User: The target is a zinc-ribbon containing domain-containing protein from Gammaproteobacteria.

Target sequence: MPVHGTVEAVMDTLEGAKEVAKVIRQSGYLLEKSDLKRVLADLTASVSEAKMELTLLQDVIEEKDAELIRMHEAIVYRGNLKRRGDGYYKTLDGRPFGQPYCSYCWEKDSHLFHLHNKILSRDTRVCPHCKNEYQAVRTPFLDAVNVA

Starting minibinder: MREEFERLYRRLRRVLGLFDEAEREIREIDRRDPDEVARGFIRLLTEAIAIVREVARRVRRYIQ

Predicted structure:
């Protein structure tokens, strides 16, 4: 969900509720008490809608913040990753080392996710994001001093 | 950017809690001045609008 559209929806709802509250202050004394209670109930419903939309806005921003963090990591490592076997690796002096990244996520969307051992399997590594599985022999952990 | 949004999130959660309190007070409107209740909502809505404007301003720097 786009953050800009969500912000506009929240702003429209909040401004509308504020205008209703202003009308109550300006003209509420002209209303009988039962009519005033009804208008105040309408204000409460508008405020309840605004609360829900603000919660959604918070969720959308958190999701976008996480995307930006992943993109920033991808940019930092774009020139420093090398494919070896079925995984991508950081390089030290042009040599791959460390824990492998998922090749599918990197090649498809430039997303960096470390591969982990599959539960109850020593021969299989899995990406926590796309769930693709790789043979461990094709995605070894590489030590910096044991670079081939 | 995360630390700035954390301060905004805390302010937002506080305002949401105050809205819950204000909604309970409307149920007791026979004991409350309607003008006073409306003024309270205006203050809360004004603060919420300011928070959302701040979010929008900061997001513009990072999107597209």
């Amino acid at each position: 969900m786009p953050v800009h559209g969500t912000v506009e929806a929240v702003m429209d709802t909040l401004e509308g509720a504020k205008e209703v509250a202003k009308v109550i202050r300006q003209s509420g004394y002209l209303l009988e008490k039962s009519d005033l209670k009804r208008v105040l109930a309408d204000l409460t419903a508008s405020v309840s809608e605004a609360k829900m939309e603000l919660t959604l806005l918070q969720d959308v921003i958190e999701e976008k913040d996480a995307e930006l963090i992943r993109m920033h990591e991808a940019i930092v490592y774009r020139g420093n990753l090398k494919r070896r076997g079925d995984g991508y690796y950081k390089t030290l002096d042009g040599r791959p080392f460390g824990q492998p990244y998922c090749s599918y996520c990197w090649e498809k969307d430039s997303h960096l996710f470390h591969l982990h051992n599959k539960i109850l399997s020593r021969d299989t590594r899995v990406c926590p994001h796309c769930k693709n599985e790789y043979q461990a022999v094709r995605t070894p952990f590489l030590d910096a001093v044991n670079v081939a | 950017m995360r630390e700035e949004f954390e301060r905004l999130y805390r302010r937002l959660r506080r305002v949401l809690g105050l809205f819950d309190e204000a909604e309970r007070e409307i149920r007791e409107i026979d004991r409350r001045d309607p003008d006073e209740v409306a003024r309270g909502f205006i203050r809360l809505l004004t603060e919420a609008i300011a928070i959302v404007r701040e979010v929008a301003r900061r997001v513009r720097r990072y999107i597209q």

Reply: Every structure here, and every verdict on whether binding rises, falls or holds, is computed rather than measured.

User: Does changing the binder's methionine 1 to glycine and leucine 12 to valine weaken or strengthen its association with the target?

Reply: It is predicted to weaken it. Binder Met1 rests against target Leu68, while binder Leu12 grazes target Leu54 and Gln58. Both replacements remove hydrophobic surface, but the variant cannot be placed reliably, so the cause is unclear. The starting design remains the parent sequence.

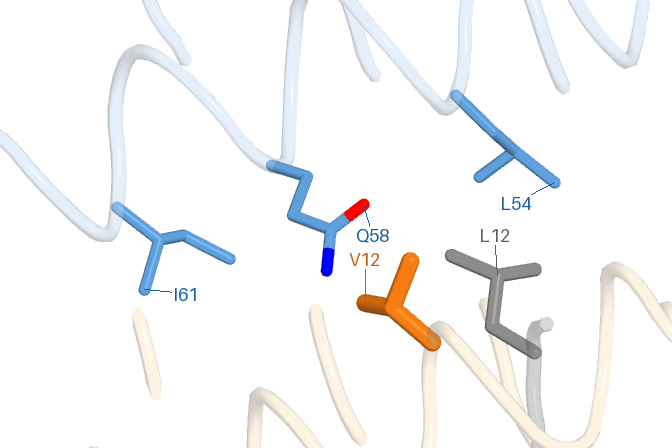
Leucine 12 to valine, with the old side chain gray, the new one orange, and target Leu54, Gln58 and Ile61 blue. Only one of the repeated predictions is pictured each time, with dashes for its possible hydrogen bonds; the discussion ignores those that don't recur across predictions.

User: Rank leucine 8 to arginine plus threonine 46 to aspartate against the parent sequence: which binds more strongly?

Reply: The variant is predicted to be far stronger and becomes the parent sequence. Binder Leu8 has no stable partner, whereas Arg8 lies against target Ile61 and forms a salt bridge with target Asp65. At binder position 46, a hydrogen bond to target Lys18 becomes a salt bridge. Complementary charges plausibly explain the gain, though neither replacement can be credited alone.

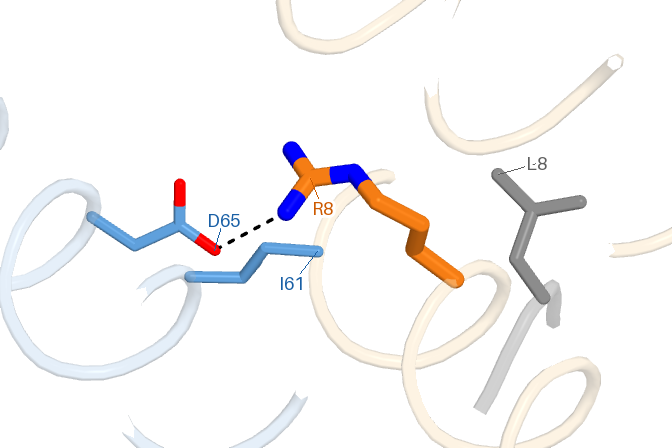
Leucine 8 to arginine near target Ile61 and Asp65, with the old binder overlaid on the new pose.

User: What would you expect isoleucine 42 to leucine and valine 59 to alanine to do to binding, if anything?

Reply: I expect them to weaken it greatly. Binder Leu42 keeps isoleucine's contacts with target Ala21 and Arg25, adding Lys18 and Lys22. Shortening binder Val59, however, gives up target Ile61. That lost packing may be responsible, or leucine's different shape may fit poorly.

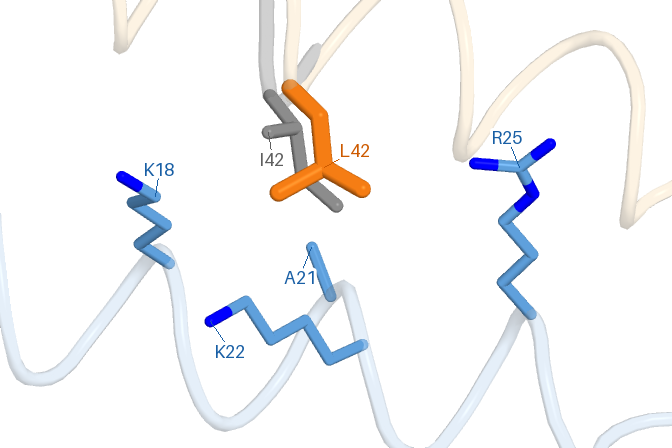
Isoleucine 42 to leucine beside target Lys18, Ala21, Lys22 and Arg25.

User: Does aspartate 35 to tyrosine with isoleucine 49 to phenylalanine weaken or strengthen the association?

Reply: It weakens the modelled association. Binder position 35 trades a salt bridge with target Arg25 for contact with target Gly28, Tyr29 and Leu36 and a hydrogen bond to the target's Leu31 backbone. Binder position 49 keeps target Leu14 but leaves Met11 and Glu15 for Ala17 and Lys18. The new contacts apparently fail to repay the old.

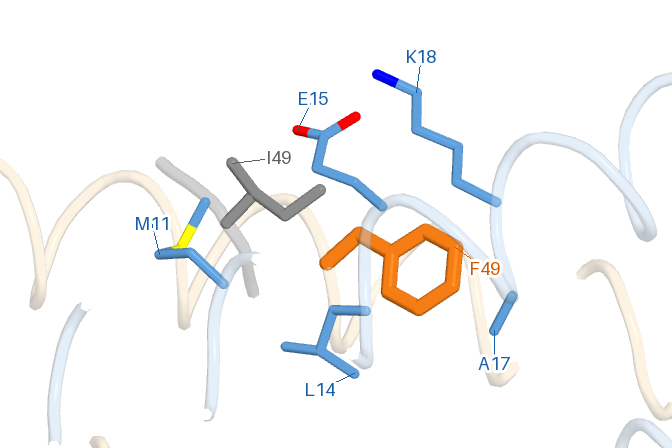
Isoleucine 49 to phenylalanine among target Met11, Leu14, Glu15, Ala17 and Lys18.

User: Which binds more strongly, the parent sequence or a variant with phenylalanine 5 to lysine and phenylalanine 41 to tyrosine?

Reply: The parent sequence, by a wide predicted margin. Binder Phe5 covers target Asp65 and Ile69, while lysine only brushes Asp65. Binder Phe41 sits among target Ala17, Ala21, Leu43 and Val47; tyrosine keeps Leu43 and hydrogen-bonds to target Thr44, and the binder shifts. Either site may tolerate polar groups poorly.

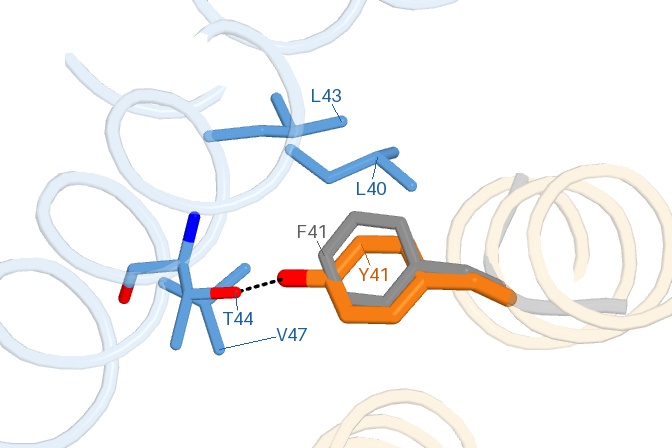
Phenylalanine 41 to tyrosine near target Leu40, Leu43, Thr44 and Val47, with the old binder overlaid on the new pose.

User: What should proline 34 to serine do to binding?

Reply: It is expected to weaken it sharply. Binder Pro34 hardly reaches target Ile24, yet with serine no dependable bound arrangement emerges. So faint a contact does not explain this; proline's rigidity may help shape the start of the binder's second helix.

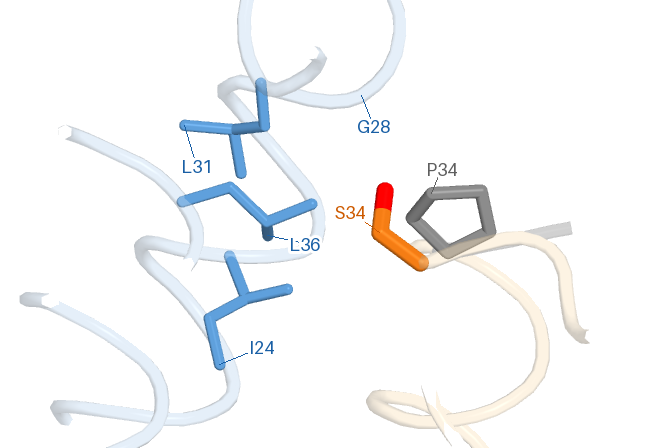
Proline 34 to serine near target Ile24, Gly28, Leu31 and Leu36.

User: Do arginine 13 to glutamine and phenylalanine 19 to aspartate weaken or strengthen the association?

Reply: They weaken it severely in the prediction, leaving the binder's placement uncertain. Binder Arg13 has no lasting target contact, but binder Phe19 nestles among target Leu14, Val47, Ala50, Lys51 and Leu54. Burying a charge in that largely nonpolar patch is probably costly, although this step does not isolate it.

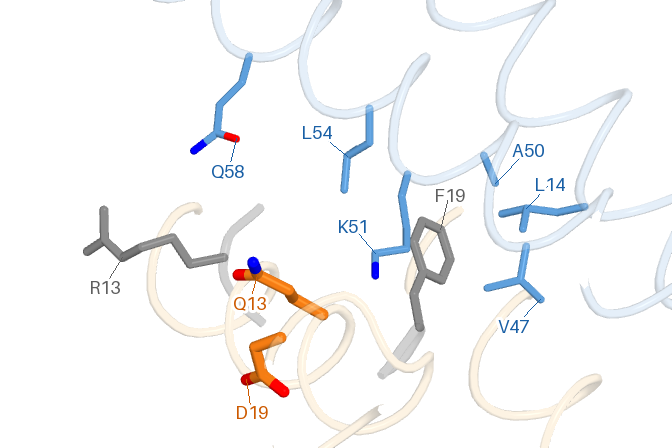
Phenylalanine 19 to aspartate and arginine 13 to glutamine, overlaid on the earlier pose, with target Leu14, Val47, Ala50, Lys51, Leu54 and Gln58.

User: How does leucine 16 to phenylalanine rank against the parent sequence?

Reply: The variant appears stronger in the prediction and is carried forward. Binder Leu16 touches target Leu54, while Phe16 also spans target Lys51 and Thr55. The broad ring likely covers more of the target helix, including the lysine's hydrocarbon stem.

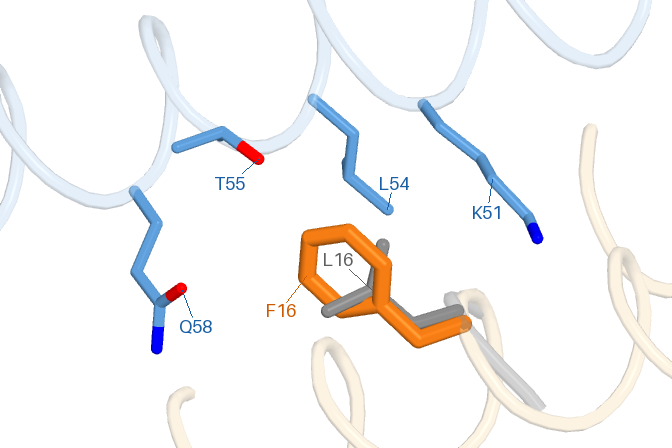
Leucine 16 to phenylalanine beside target Lys51, Leu54, Thr55 and Gln58.

User: What do you expect from isoleucine 26 to phenylalanine with aspartate 35 to glutamine?

Reply: I expect stronger binding, and both join the parent sequence. Binder Ile26 contacts target Leu40 and Leu43; in a shifted pose, the ring lies across target Lys37, Leu40, Ala41 and Thr44. Binder position 35 loses its salt bridge to target Arg25, but glutamine leans on target Tyr29 and hydrogen-bonds to its backbone. Either the wider packing or the new loop contact could account for the gain.

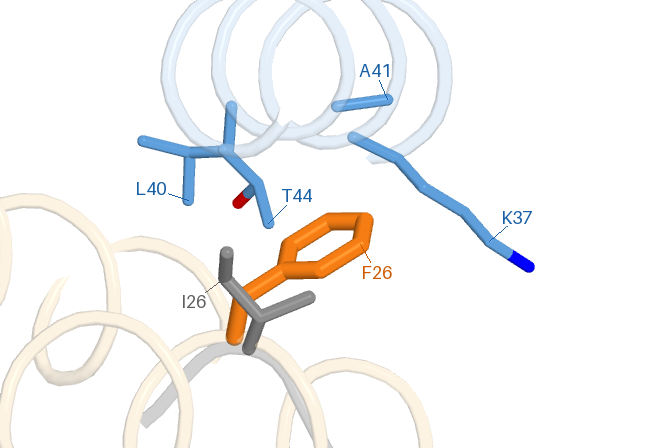
Isoleucine 26 to phenylalanine near target Lys37, Leu40, Ala41 and Thr44, with the old binder overlaid on the new pose.

User: Does alanine 38 to leucine weaken or strengthen the association?

Reply: It is computed to weaken it greatly. Binder Ala38 sits against target Tyr29, whereas leucine reaches target Ala21, Ile24 and Arg25. Binder Gln35 also loses its hold on Tyr29, suggesting that the extra bulk pushes the binder off this target loop.

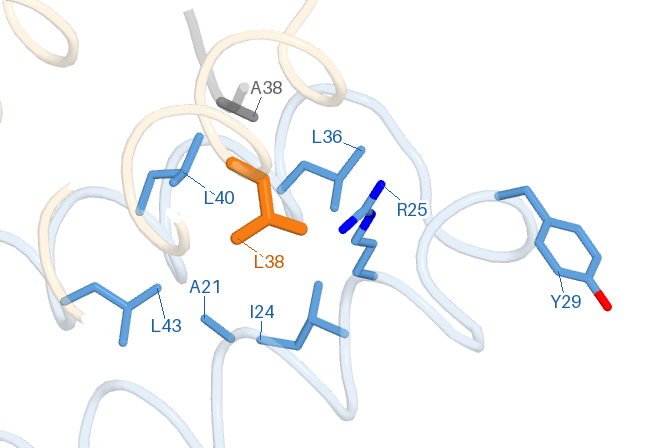
Alanine 38 to leucine among target Ala21, Ile24, Arg25, Tyr29, Leu36, Leu40 and Leu43.

User: Rank phenylalanine 16 to arginine plus phenylalanine 26 to tyrosine against the parent sequence.

Reply: The parent sequence is predicted to bind more strongly. Binder Arg16 hydrogen-bonds to target Thr55 but gives up the ring's contact with target Lys51 and Leu54. Binder Tyr26 keeps target Leu40, Ala41 and Thr44 and loses Lys37. The hydrogen bond may be poor compensation for the lost packing.

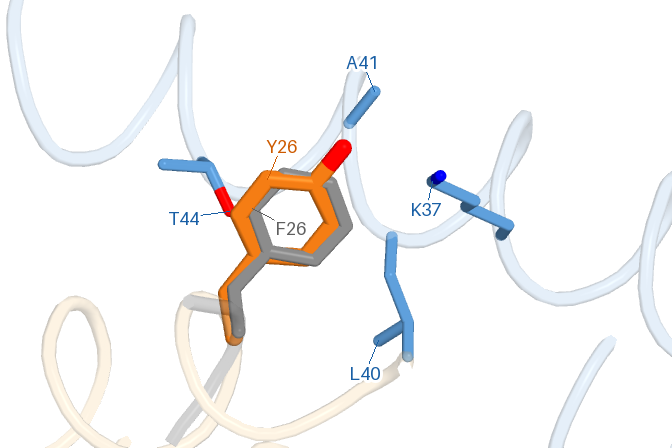
Phenylalanine 26 to tyrosine beside target Lys37, Leu40, Ala41 and Thr44.

User: What would phenylalanine 19 to isoleucine do, if anything?

Reply: Expect much weaker binding. Binder Ile19 retains target Leu14 and Lys51 but misses Val47 and Ala50, which the ring reaches. Being hydrophobic seems insufficient here; the site appears to need phenylalanine's size and shape.

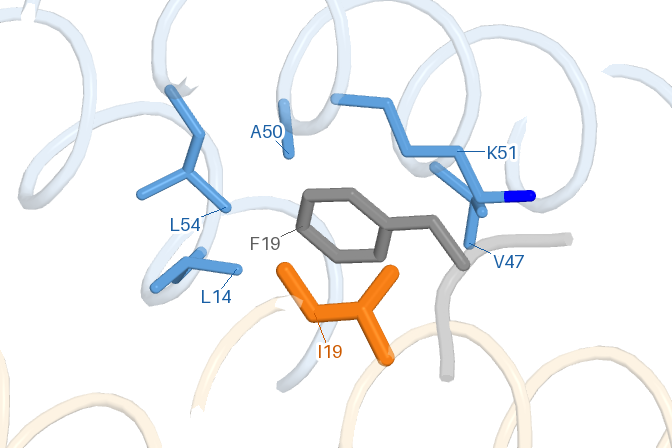
Phenylalanine 19 to isoleucine among target Leu14, Val47, Ala50, Lys51 and Leu54.

User: Do phenylalanine 16 to tyrosine and phenylalanine 26 to tyrosine weaken or strengthen the association?

Reply: Neither, by prediction, so the parent sequence stays. Binder Tyr16 preserves the contact with target Lys51 and Leu54 and adds hydrogen bonds to Thr55 and Gln58. Binder Tyr26 again loses target Lys37. This variant differs from the arginine one only at binder position 16, which points to a preference for a ring there.

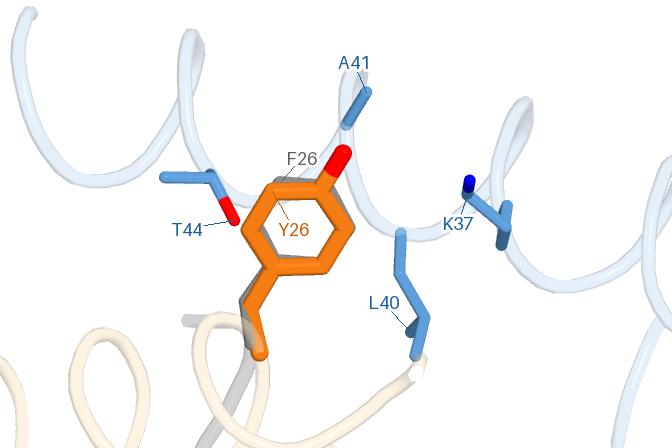
Phenylalanine 26 to tyrosine with target Lys37, Leu40, Ala41 and Thr44.

User: Which binds more strongly, glutamate 23 to isoleucine or the parent sequence?

Reply: They look equivalent in the prediction, and glutamate is kept. Binder Ile23 retains target Val47 and gains Thr44, but forfeits the salt bridge to target Lys51. The added packing may offset the lost charge pair.

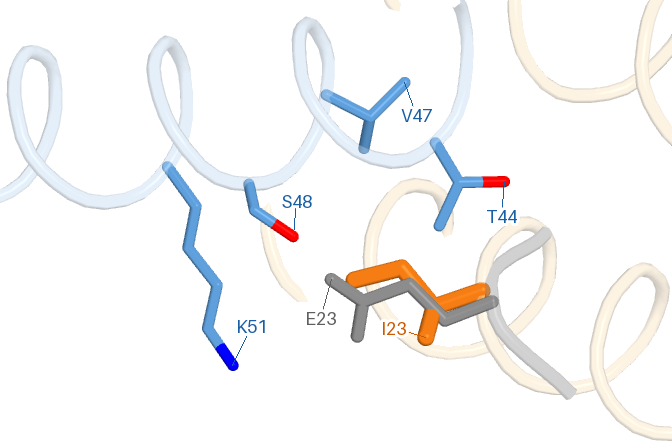
Glutamate 23 to isoleucine near target Thr44, Val47, Ser48 and Lys51.

User: What do you expect of phenylalanine 5 to leucine with phenylalanine 16 to leucine?

Reply: A large drop in predicted binding. The partners are unchanged: target Asp65 and Ile69 for binder position 5, and target Lys51 and Leu54 for binder position 16. Leucines may cover them less fully than rings. Farther away, binder Arg60 loses target Glu8, and binder Ile63 loses target Val60 and Ile61.

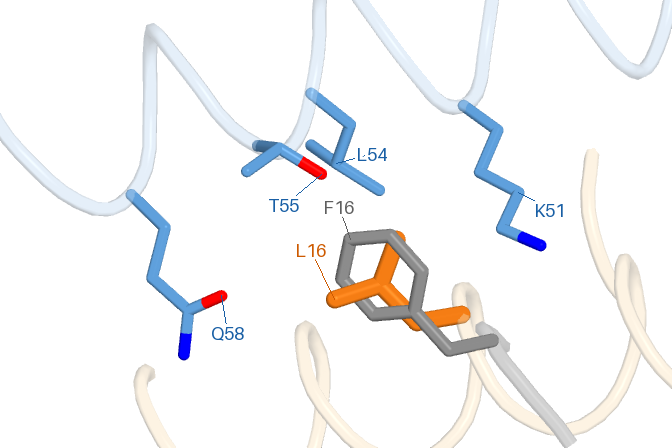
Phenylalanine 16 to leucine beside target Lys51, Leu54, Thr55 and Gln58.

User: Does arginine 2 to lysine weaken or strengthen the association?

Reply: It is predicted to do neither, so arginine stays. Binder Arg2 only skims target Ile69, and lysine finds no regular partner. The charge is conserved, and little contact seems to be at stake.

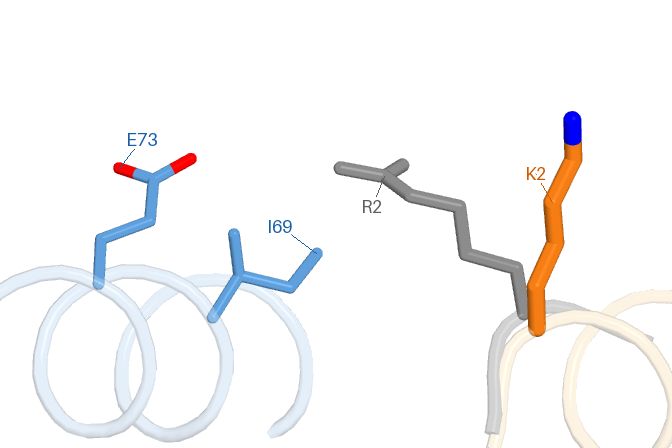
Arginine 2 to lysine near target Ile69 and Glu73.

User: Rank proline 34 to aspartate plus isoleucine 42 to valine against the parent sequence.

Reply: The parent sequence is modelled as far stronger. Binder Asp34 keeps proline's contact with target Lys33 and adds Leu36. Binder Val42 keeps target Ala21 but exchanges Tyr29 for Ile24 and Arg25, and binder Ala38 also loses Tyr29. Leaving that loop may hurt, as may losing proline's rigidity, which would fit the serine result.

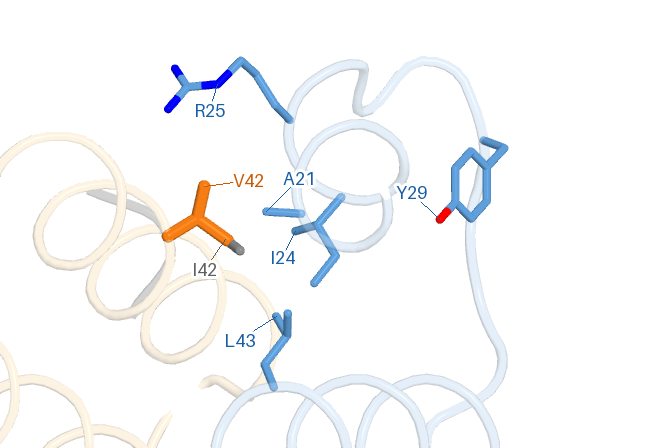
Isoleucine 42 to valine among target Ala21, Ile24, Arg25, Tyr29 and Leu43.

User: How would you expect phenylalanine 41 to leucine to affect binding?

Reply: I expect it to weaken binding greatly. Binder Phe41 presses against target Leu40, Leu43, Thr44 and Val47, while leucine scarcely reaches the two target leucines. Taken with the tyrosine step, this suggests a site suited to a large, wholly nonpolar ring.

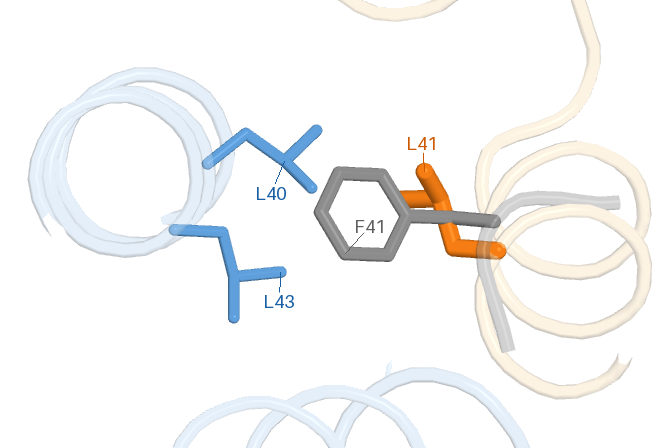
Phenylalanine 41 to leucine near target Leu40 and Leu43, with the old binder overlaid on the new pose.

User: Do arginine 8 to glutamate and glutamate 23 to aspartate weaken or strengthen the association?

Reply: They weaken the computed association greatly. Binder Glu8 loses arginine's contact with target Ile61 and its salt bridge to target Asp65. Binder Asp23 still pairs with target Lys51 but no longer reaches Val47. Repulsion from target Asp65 is a plausible cause, though the replacements are not separated.

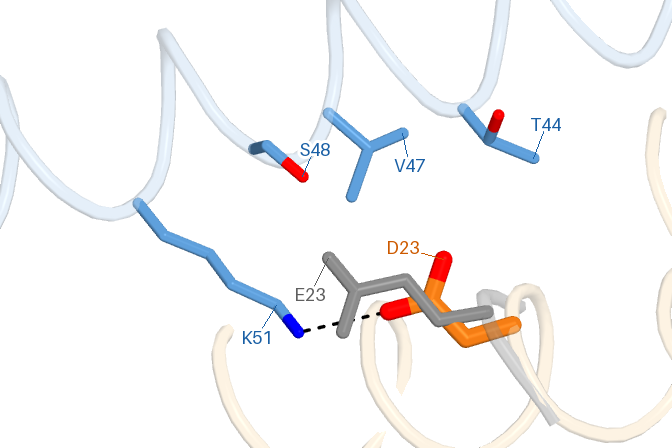
Glutamate 23 to aspartate near target Thr44, Val47, Ser48 and Lys51.

User: Which design is best overall, and what does this target want from a binder?

Reply: The best combines leucine 8 to arginine, leucine 16 to phenylalanine, isoleucine 26 to phenylalanine, aspartate 35 to glutamine and threonine 46 to aspartate. It is predicted to bind far more strongly than the start, with a confidently modelled interface.

Final sequence: MREEFERRYRRLRRVFGLFDEAEREFREIDRRDPQEVARGFIRLLDEAIAIVREVARRVRRYIQ

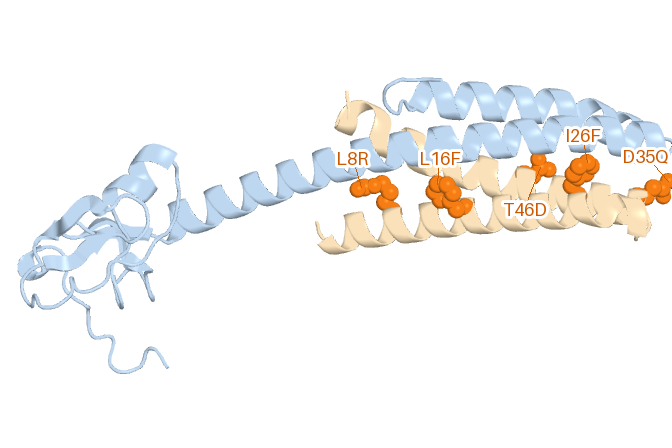
The final complex, with the target pale blue, the binder pale orange and side chains that differ from the start as orange spheres.

The predictions favor aromatic rings along the target's helices. Single replacements support binder Phe19 against target Leu14, Val47 and Ala50, binder Phe41 against target Leu40, Leu43 and Val47, and binder Phe16 over target Lys51 and Leu54. Binder Phe5 and Phe26 have support only from paired replacements, and tyrosines are tolerated together at binder positions 16 and 26.

Around this core, they favor complementary charge: binder Arg8 with target Asp65, and binder Asp46 with target Arg25, its partner in the final pose. Near the target's Tyr29 loop, they favor a rigid Pro34 and a small Ala38 in the binder, with less direct support for its hydrogen-bonding Gln35 and branched Ile42. Binder position 2 accepts lysine, and position 23 accepts isoleucine.

The predictions argue against shrinking the rings or replacing them with charges, adding bulk at binder position 38, removing binder Pro34 and, less certainly, setting an acidic side chain opposite target Asp65.